Substitutions in an antibody Fv modelled against a PqqD family protein

The starting design was an antibody Fv positioned against a PqqD family protein from a Candidatus Aenigmatarchaeota archaeon. All structures and outcomes described here were computed, and none was confirmed by experiment.

Target sequence, possibly a single domain: MNMEIDFEKKPVKSKRLKIISNIGSYFATFDGSRVWEIDPAVNYVLTLCDGNRRIEDIAQEIARVIEANVDDVKATLANMLVELEKNGFIEYSS

Starting design: VH: QVQLKESGPGLVAPSQSLSITCTVSGFSLTDADINWIRQPPGKGLEWLGMIWARGSTNYNSALKSRLSITKDNSKSQVFLKMNSLQTDDTARYYCARTLGWIKSSGDGDYWGQGTLVTVSA VL: DIQMTQTTSSLSASLGDRVTISCRASHDILNLLNWYQQKPDGTLKLLIYYASKLESGVPSRFSGSGSGTDYSLTISNLEQEDVATYFCQQDLGPSKTFGGGTKLEIK

The predicted pose of the binder on its target:
Amino acid sequence: MNMEIDFEKKPVKSKRLKIISNIGSYFATFDGSRVWEIDPAVNYVLTLCDGNRRIEDIAQEIARVIEANVDDVKATLANMLVELEKNGFIEYSS
Amino acid sequence: QVQLKESGPGLVAPSQSLSITCTVSGFSLTDADINWIRQPPGKGLEWLGMIWARGSTNYNSALKSRLSITKDNSKSQVFLKMNSLQTDDTARYYCARTLGWIKSSGDGDYWGQGTLVTVSA
Amino acid sequence: DIQMTQTTSSLSASLGDRVTISCRASHDILNLLNWYQQKPDGTLKLLIYYASKLESGVPSRFSGSGSGTDYSLTISNLEQEDVATYFCQQDLGPSKTFGGGTKLEIK
């Protein structure tokens, strides 16, 4: 599998998604009928999915904050965002 | 039940290549990420790299030039290859299915028993 | 890469004791911190994920705490089966780095 994501796209957290935090744990749900426990990194990335940041911008911010190679961050982020979109947690504004 | 098992050569000469196979059962490789970790005798754990369910890879930056991780989903096998072995590559090598980004029912952390690889002339 | 430090490489304690093992990250890891137990036979078991969440089947005498860069594993009421080496691991960065391990023995 190669990287099919367009890094110029701008992800946005679904307006219907609710995130509930409980001391180090995060849970996602749309209507309470199904609840997913999500990784803190997912929660962090979702806070950056505001429809105004390109995936490229998100990757560069993360790479700067944790002092990591931006290409490795982009690979990780691409795989995460595909999973988030598959679950309906994000959409793309453009 | 979920199981992972490593199969490797045991003894390898310096400068040769290492090939280890991780055979999995109880889940599909299209649904899980697989990590490789090694432990030299009497020392700590070193993450080597991973292959995502979707087939892309990421590697320990210090070892990246010598590592290749691939898989065959239909055979339920993940492969680790490491080139240009030295004696300090002697270690127990593990494959592991670790927790994902979105935890679902039945998710867990599962490790193989590890396989010892000795690099000696 | 994010570096993980366990400054105590070994410790000895008595049955029934409470022990605390420390782990420090070079960067804020957002509580993405795992604790692993490695038994003397080499088997590895996840004890704690997300810094404080107990994995299924793990005894409640294990607990995790901390945030940011500083994390701890606590074992209350130490039992003989707790003889093991304990590793922290961060899971935030692209590389999944481990601490150096803390070997626990019963005296």

Numbering is sequential along each chain. H: and L: mark the binder's heavy and light chains, and residues without a prefix belong to the target.

CDR-H3 ran alongside the target strand that leads into Asp39, with H:Trp101 and H:Ile102 resting between that strand and the helix bearing Asn79, Met80 and Glu83. CDR-H2 faced the same helix, and framework H:Lys64 formed a salt bridge with Asp72. The light chain covered Glu37, the stretch from Asp39 to Ala41, and a patch around Ile66, while L:Asp91 lay near the like-charged Asp39. Each variant was made from, and compared with, the best design so far, initially this one.

(1) When H:Arg54Asp was introduced in CDR-H2, the predicted result was a large impairment of binding. The arginine had packed against Met1 and Val82. The aspartate gave up that packing and made hydrogen bonds to Asn79 and, through its backbone, to Asn2. These apparently did not compensate for the lost reach, and a carboxylate may also have been unwelcome near the acidic Glu4 and Glu83.

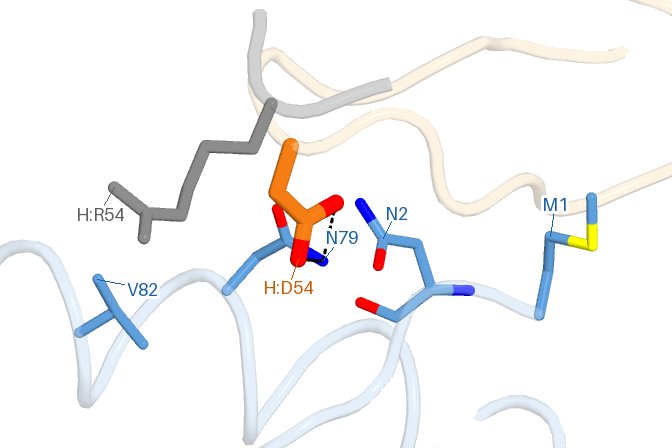
H:Arg54Asp beside Met1, Asn2, Asn79 and Val82, with the old side chain gray, the new one orange and target residues blue, as in all close-ups. Each close-up shows one of several predicted models, with close polar atoms joined by dashes; the discussion ignores those that don't recur across predictions.

(2) H:Lys103Asn, in CDR-H3, rendered the binder far less potent at binding the target in the prediction. The lysine had lain against Glu37, and their backbones had been hydrogen bonded. With asparagine the binder shifted, leaving this residue only grazing Thr76, and H:Trp52, H:Ser56 and H:Ile102 each lost a contact on the helix. A long, positive side chain beside Glu37 may have helped to keep the loop in register.

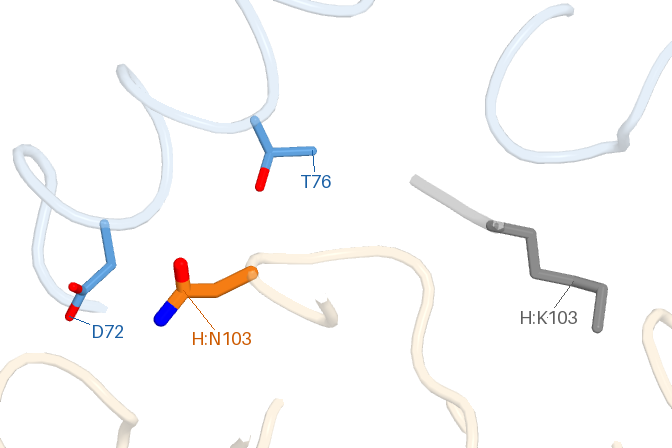
H:Lys103Asn with Asp72 and Thr76, the previous binder superimposed on the new pose.

(3) With H:Ile102His, the modelled association with the target seemed to deteriorate sharply. This CDR-H3 isoleucine had nestled among Trp36, Ile38, Glu83, Asn87 and Phe89. The variant could not be placed reliably, so its contacts were unknown. A flat, polar imidazole was probably a poor match for a site lined largely by nonpolar groups.

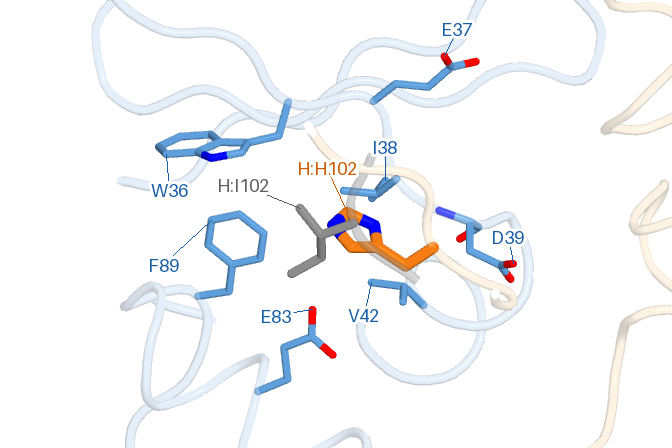
H:Ile102His overlaid on the earlier pose, with Trp36, Ile38, Glu83 and Phe89 among the target residues.

(4) On introduction of H:Lys103Leu, the computed verdict was severe impairment. No dependable binding arrangement emerged to replace the one in which lysine paired with Glu37. Leucine and asparagine can both make backbone hydrogen bonds, so their shared result suggested that lysine's length or charge mattered, and that hydrophobicity could not stand in for it.

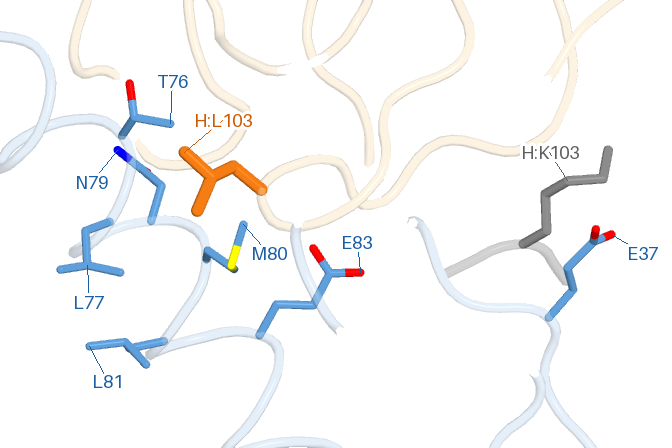
H:Lys103Leu overlaid on the earlier pose, with Glu37, Thr76, Asn79 and Met80 among the target residues.

(5) L:Ser52Ala was predicted to leave the binder neither more nor less potent. Neither side chain at this CDR-L2 position was in sustained contact with the target, which presumably explained why removing the hydroxyl mattered so little. The serine was retained.

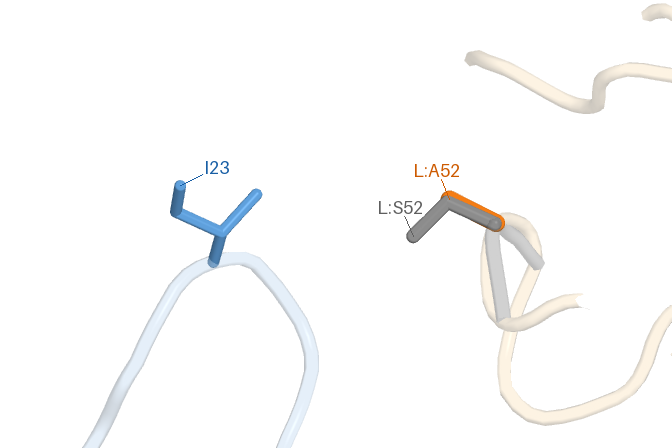
L:Ser52Ala shown with target Ile23.

(6) With H:Ile102Lys, predicted association fell steeply. The isoleucine's fit against Trp36, Ile38 and Phe89 gave way to an uncertain placement of the whole binder. Although Glu83 offered an opposite charge nearby, the cost of burying an ammonium group among nonpolar residues plausibly outweighed any attraction.

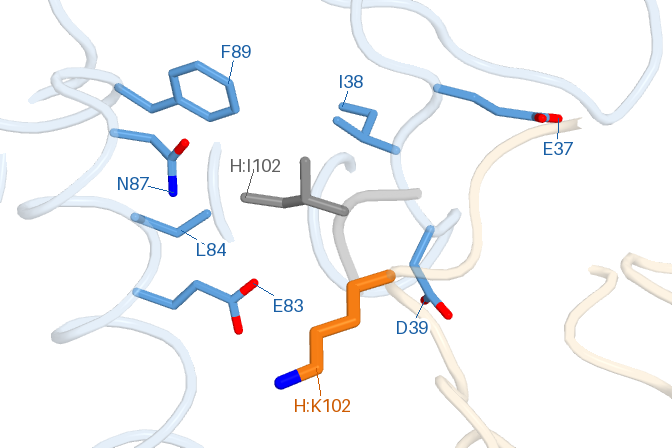
H:Ile102Lys overlaid on the earlier pose, with Ile38, Glu83, Asn87 and Phe89 among the target residues.

(7) Introducing L:Leu92Gly in CDR-L3 brought a large predicted impairment. The leucine had only brushed Ala41 and Ile66, yet the glycine variant had no well-defined position on the target. Such light contacts did not explain the loss; glycine may have loosened the loop or removed support for its neighbours.

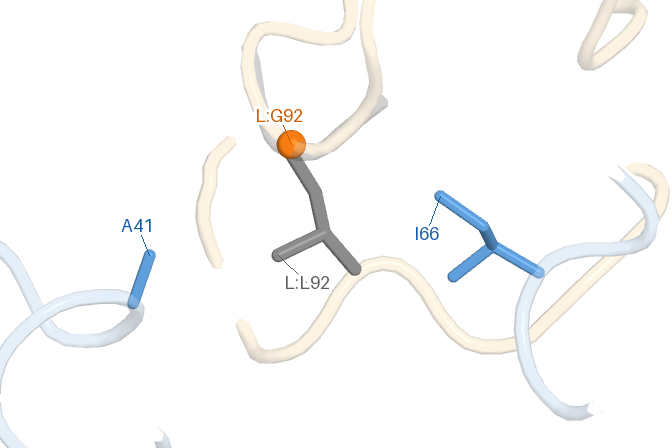
L:Leu92Gly shown with Ala41 and Ile66.

(8) L:Leu32Phe made the binder much less potent by prediction. This CDR-L1 leucine had sat against Asp39, Pro40 and Ala41, where a target helix begins. No trustworthy arrangement was obtained with phenylalanine, suggesting that there was too little room for a rigid aromatic ring.

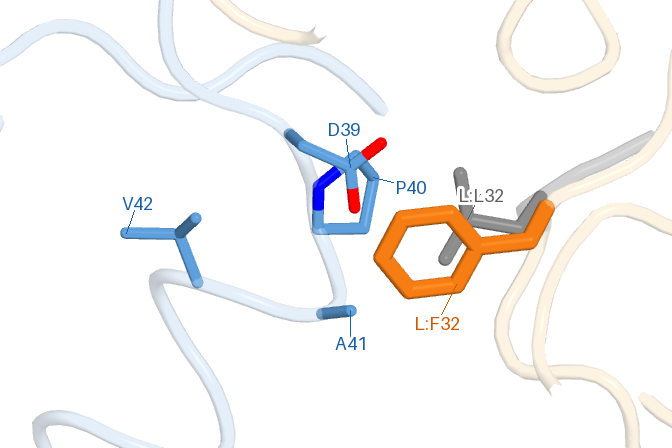
L:Leu32Phe overlaid on the earlier pose, with Asp39, Pro40, Ala41 and Val42.

(9) With H:Trp101Gly, the computed association seemed to deteriorate. The CDR-H3 tryptophan had covered Asp39, Val42, Asn79 and Met80. Glycine preserved the hydrogen bond between its backbone and that of Asp39 but offered none of the packing. H:Ile102 picked up Val42 while losing Asn87, and H:Asn58 gained hydrogen bonds to the helix, but these adjustments apparently did not replace the ring's buried surface.

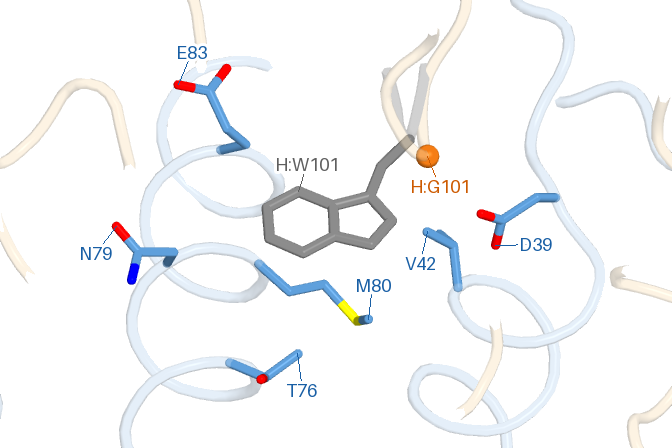
H:Trp101Gly with neighbours including Asp39, Val42, Asn79 and Met80.

(10) When H:Ile102Thr was introduced, the verdict for predicted binding was a major impairment. As with histidine and lysine, the binder's placement became uncertain. Threonine is branched like isoleucine but is shorter and bears a hydroxyl, so branching alone seemed insufficient. All three replacements pointed to a need for nonpolar bulk against Trp36, Ile38 and Phe89.

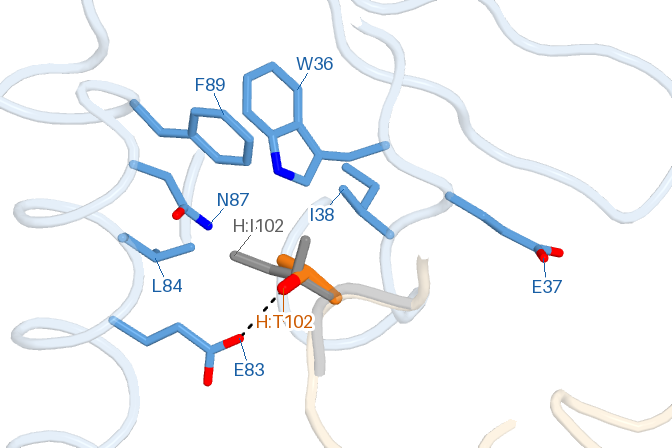
H:Ile102Thr with neighbours including Trp36, Ile38, Glu83 and Phe89.

(11) H:Arg54Gly lowered the binder's predicted potency. The packing on Met1 and Val82 disappeared, and glycine made only marginal contact with Asn79. New contacts from H:Asn58 to Thr76 and from L:Tyr50 to Ile38 did not make up the difference. The loss was milder than with aspartate, consistent with one penalty for removing the long side chain and another for adding negative charge.

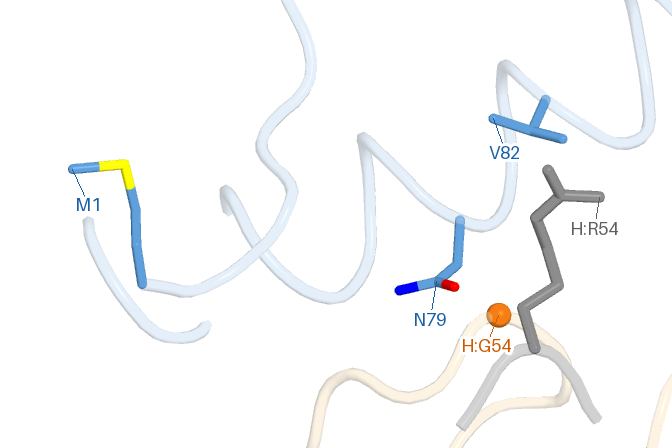
H:Arg54Gly shown with Met1, Asn79 and Val82.

(12) With L:Leu32Val, the modelled association seemed to improve. Valine kept the contacts with Asp39 and Pro40 and relinquished Ala41. Nearby, L:Tyr50 gained packing on Ile38 and a hydrogen bond to the Asp39 backbone. Taken with the phenylalanine result, this suggested that less bulk let the light chain settle closer. The variant became the best design so far.

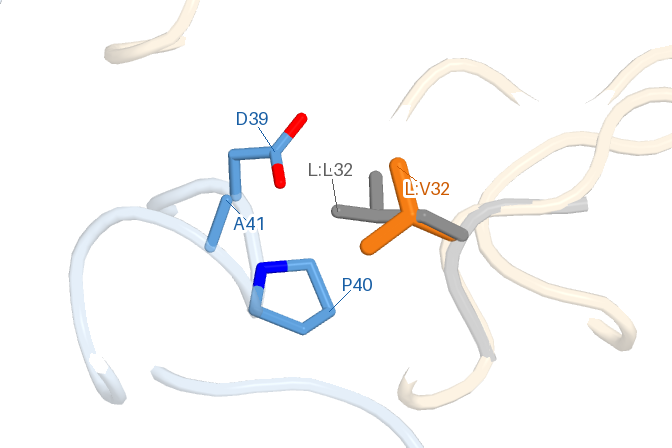
L:Leu32Val shown with Asp39, Pro40 and Ala41.

(13) When L:Tyr49Glu was added to the L:Val32 design, the predicted verdict was impairment. This framework tyrosine had both packed on Glu37 and hydrogen bonded to it, whereas glutamate made no lasting target contact. L:Tyr50 also lost its packing on Glu37 and Ile38, although it gained a hydrogen bond to Asp39. Loss of the ring and repulsion between carboxylates were both plausible causes.

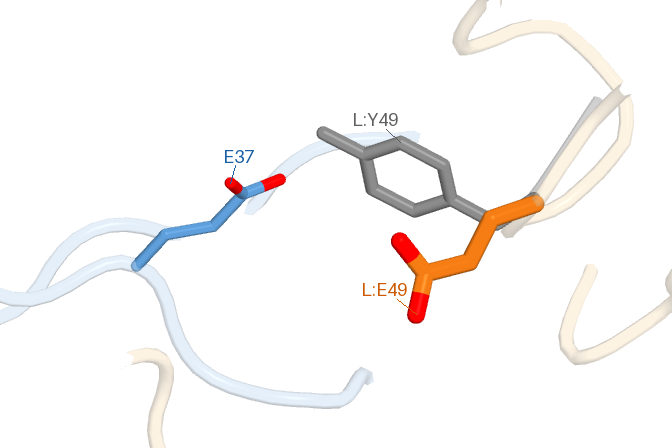
L:Tyr49Glu shown with Glu37.

(14) H:Trp101Tyr rendered the binder about equally potent in the prediction. Tyrosine maintained the backbone hydrogen bond to Asp39 and the packing on Asp39, Val42 and Met80, but did not match the tryptophan's reach to Thr76 and Asn79. Set against the glycine variant, this implied that a single aromatic ring covered the important part of the site. The tryptophan was kept.

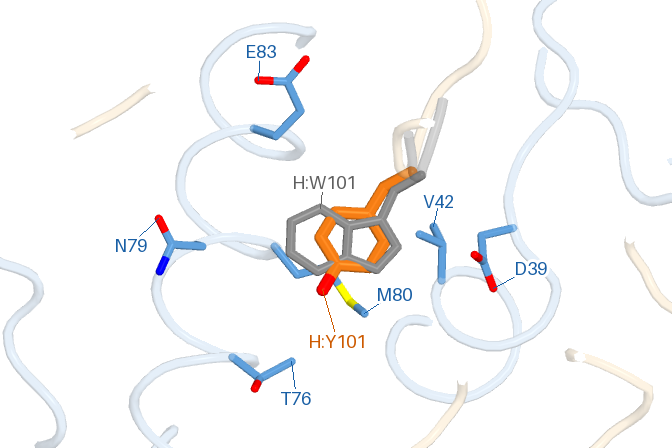
H:Trp101Tyr with neighbours including Asp39, Val42, Thr76, Asn79 and Met80.

(15) With L:Lys53Ser, the predicted association seemed to hold. A salt bridge from this CDR-L2 position to Glu37 was exchanged for a hydrogen bond to the same residue, and H:Trp101 lost contact with Thr76. A neutral polar partner for Glu37 thus appeared adequate here. The substitution was not carried forward.

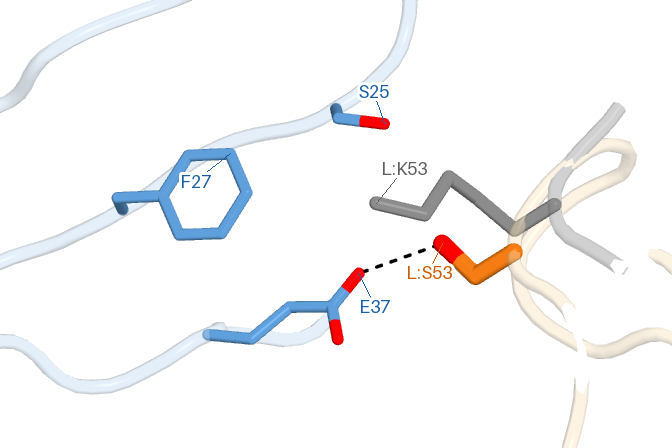
L:Lys53Ser shown with Ser25, Phe27 and Glu37.

(16) Introducing H:Ser56Gln in CDR-H2 produced essentially no change in computed binding. The serine's hydrogen bond to Asn79 was replaced by glancing contacts with Asn2, Met3 and Asn79. That bond probably contributed little, as is common where water can compete for polar groups. The serine stayed.

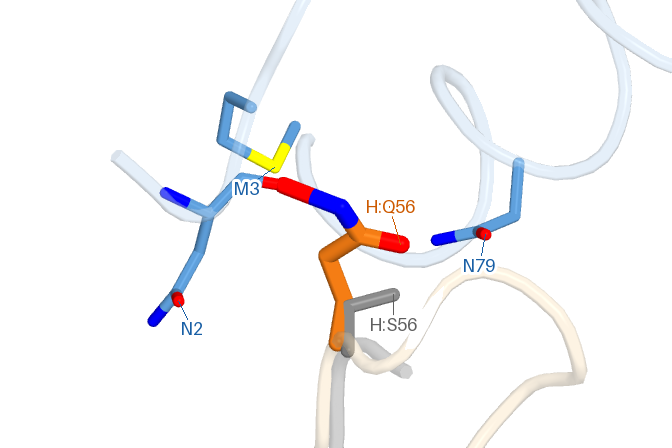
H:Ser56Gln shown with Asn2, Met3 and Asn79.

(17) L:Val32Ser rendered the binder more potent in the prediction. Serine traded the valine's packing on Asp39 and Pro40 for a hydrogen bond to Asp39. The heavy chain contacts also changed: H:Trp52 moved from Thr76 to Glu83, H:Arg54 and H:Asn58 replaced H:Ser56 in bonding to Asn79, and H:Lys64 lost its salt bridge with Asp72. A small hydroxyl-bearing residue plausibly suited Asp39 better than a hydrocarbon, although the rearrangement may have contributed. This became the best design so far.

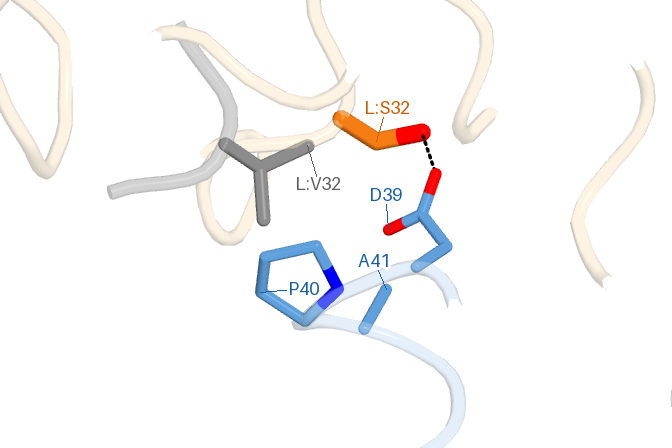
L:Val32Ser shown with Asp39, Pro40 and Ala41.

(18) With H:Arg54His, the modelled association seemed about the same. In the L:Ser32 design, the arginine formed salt bridges with Glu4 and Glu83. Histidine lacked these but kept the Val82 packing and the Asn79 hydrogen bond, and added contact with Met3. H:Ser56 and H:Thr57 gained contacts with the target's N-terminus, while H:Asn58 let go of Asn79. Since aspartate and glycine had both lost Val82, reaching that residue may have mattered more than positive charge. The arginine was retained.

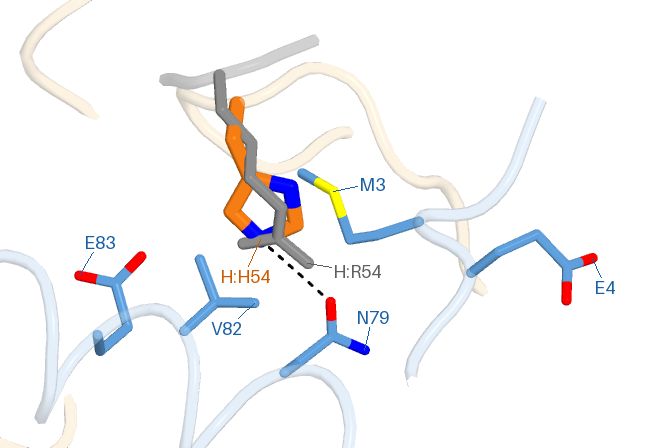
H:Arg54His shown with Met3, Glu4, Asn79, Val82 and Glu83.

The best design overall was variant 17. It differed from the start only by L:Leu32Ser, reached by way of valine, and was predicted to bind far better, with a confidently modelled interface.

Final design: VH: QVQLKESGPGLVAPSQSLSITCTVSGFSLTDADINWIRQPPGKGLEWLGMIWARGSTNYNSALKSRLSITKDNSKSQVFLKMNSLQTDDTARYYCARTLGWIKSSGDGDYWGQGTLVTVSA VL: DIQMTQTTSSLSASLGDRVTISCRASHDILNSLNWYQQKPDGTLKLLIYYASKLESGVPSRFSGSGSGTDYSLTISNLEQEDVATYFCQQDLGPSKTFGGGTKLEIK

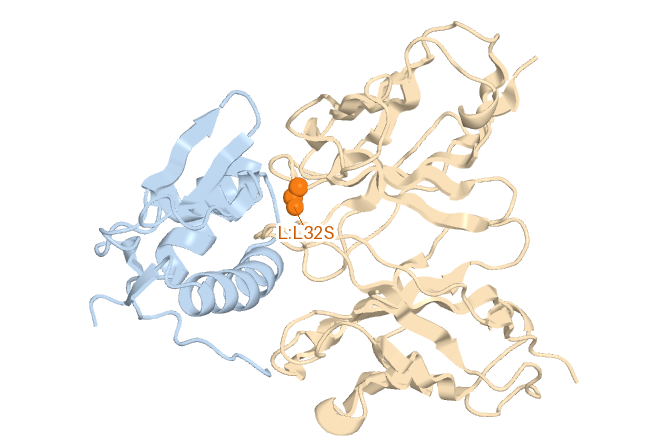
The final complex, with the target pale blue, the binder pale orange and the side chain that differs from the start as orange spheres.

The predictions favored an interface built around CDR-H3, with its backbone bonded to Glu37 and Asp39. They favored an aromatic ring, tryptophan or tyrosine, at H:101 over Val42 and Met80; nonpolar isoleucine at H:102 against Trp36, Ile38 and Phe89; and lysine at H:103 alongside Glu37. At H:54, arginine or histidine served, each able to reach Val82 and bond to Asn79. In the light chain, they favored a small residue at L:32, best of all a serine bonding to Asp39, together with tyrosine at L:49 against Glu37 and leucine at L:92. Positions L:52, L:53 and H:56 tolerated the replacements tried.

The predictions disfavored acidic residues at H:54 and L:49, both near target carboxylates, polar or charged residues at H:102, and asparagine or leucine at H:103. They also argued against aromatic bulk at L:32 and against glycine at H:54, H:101 or L:92.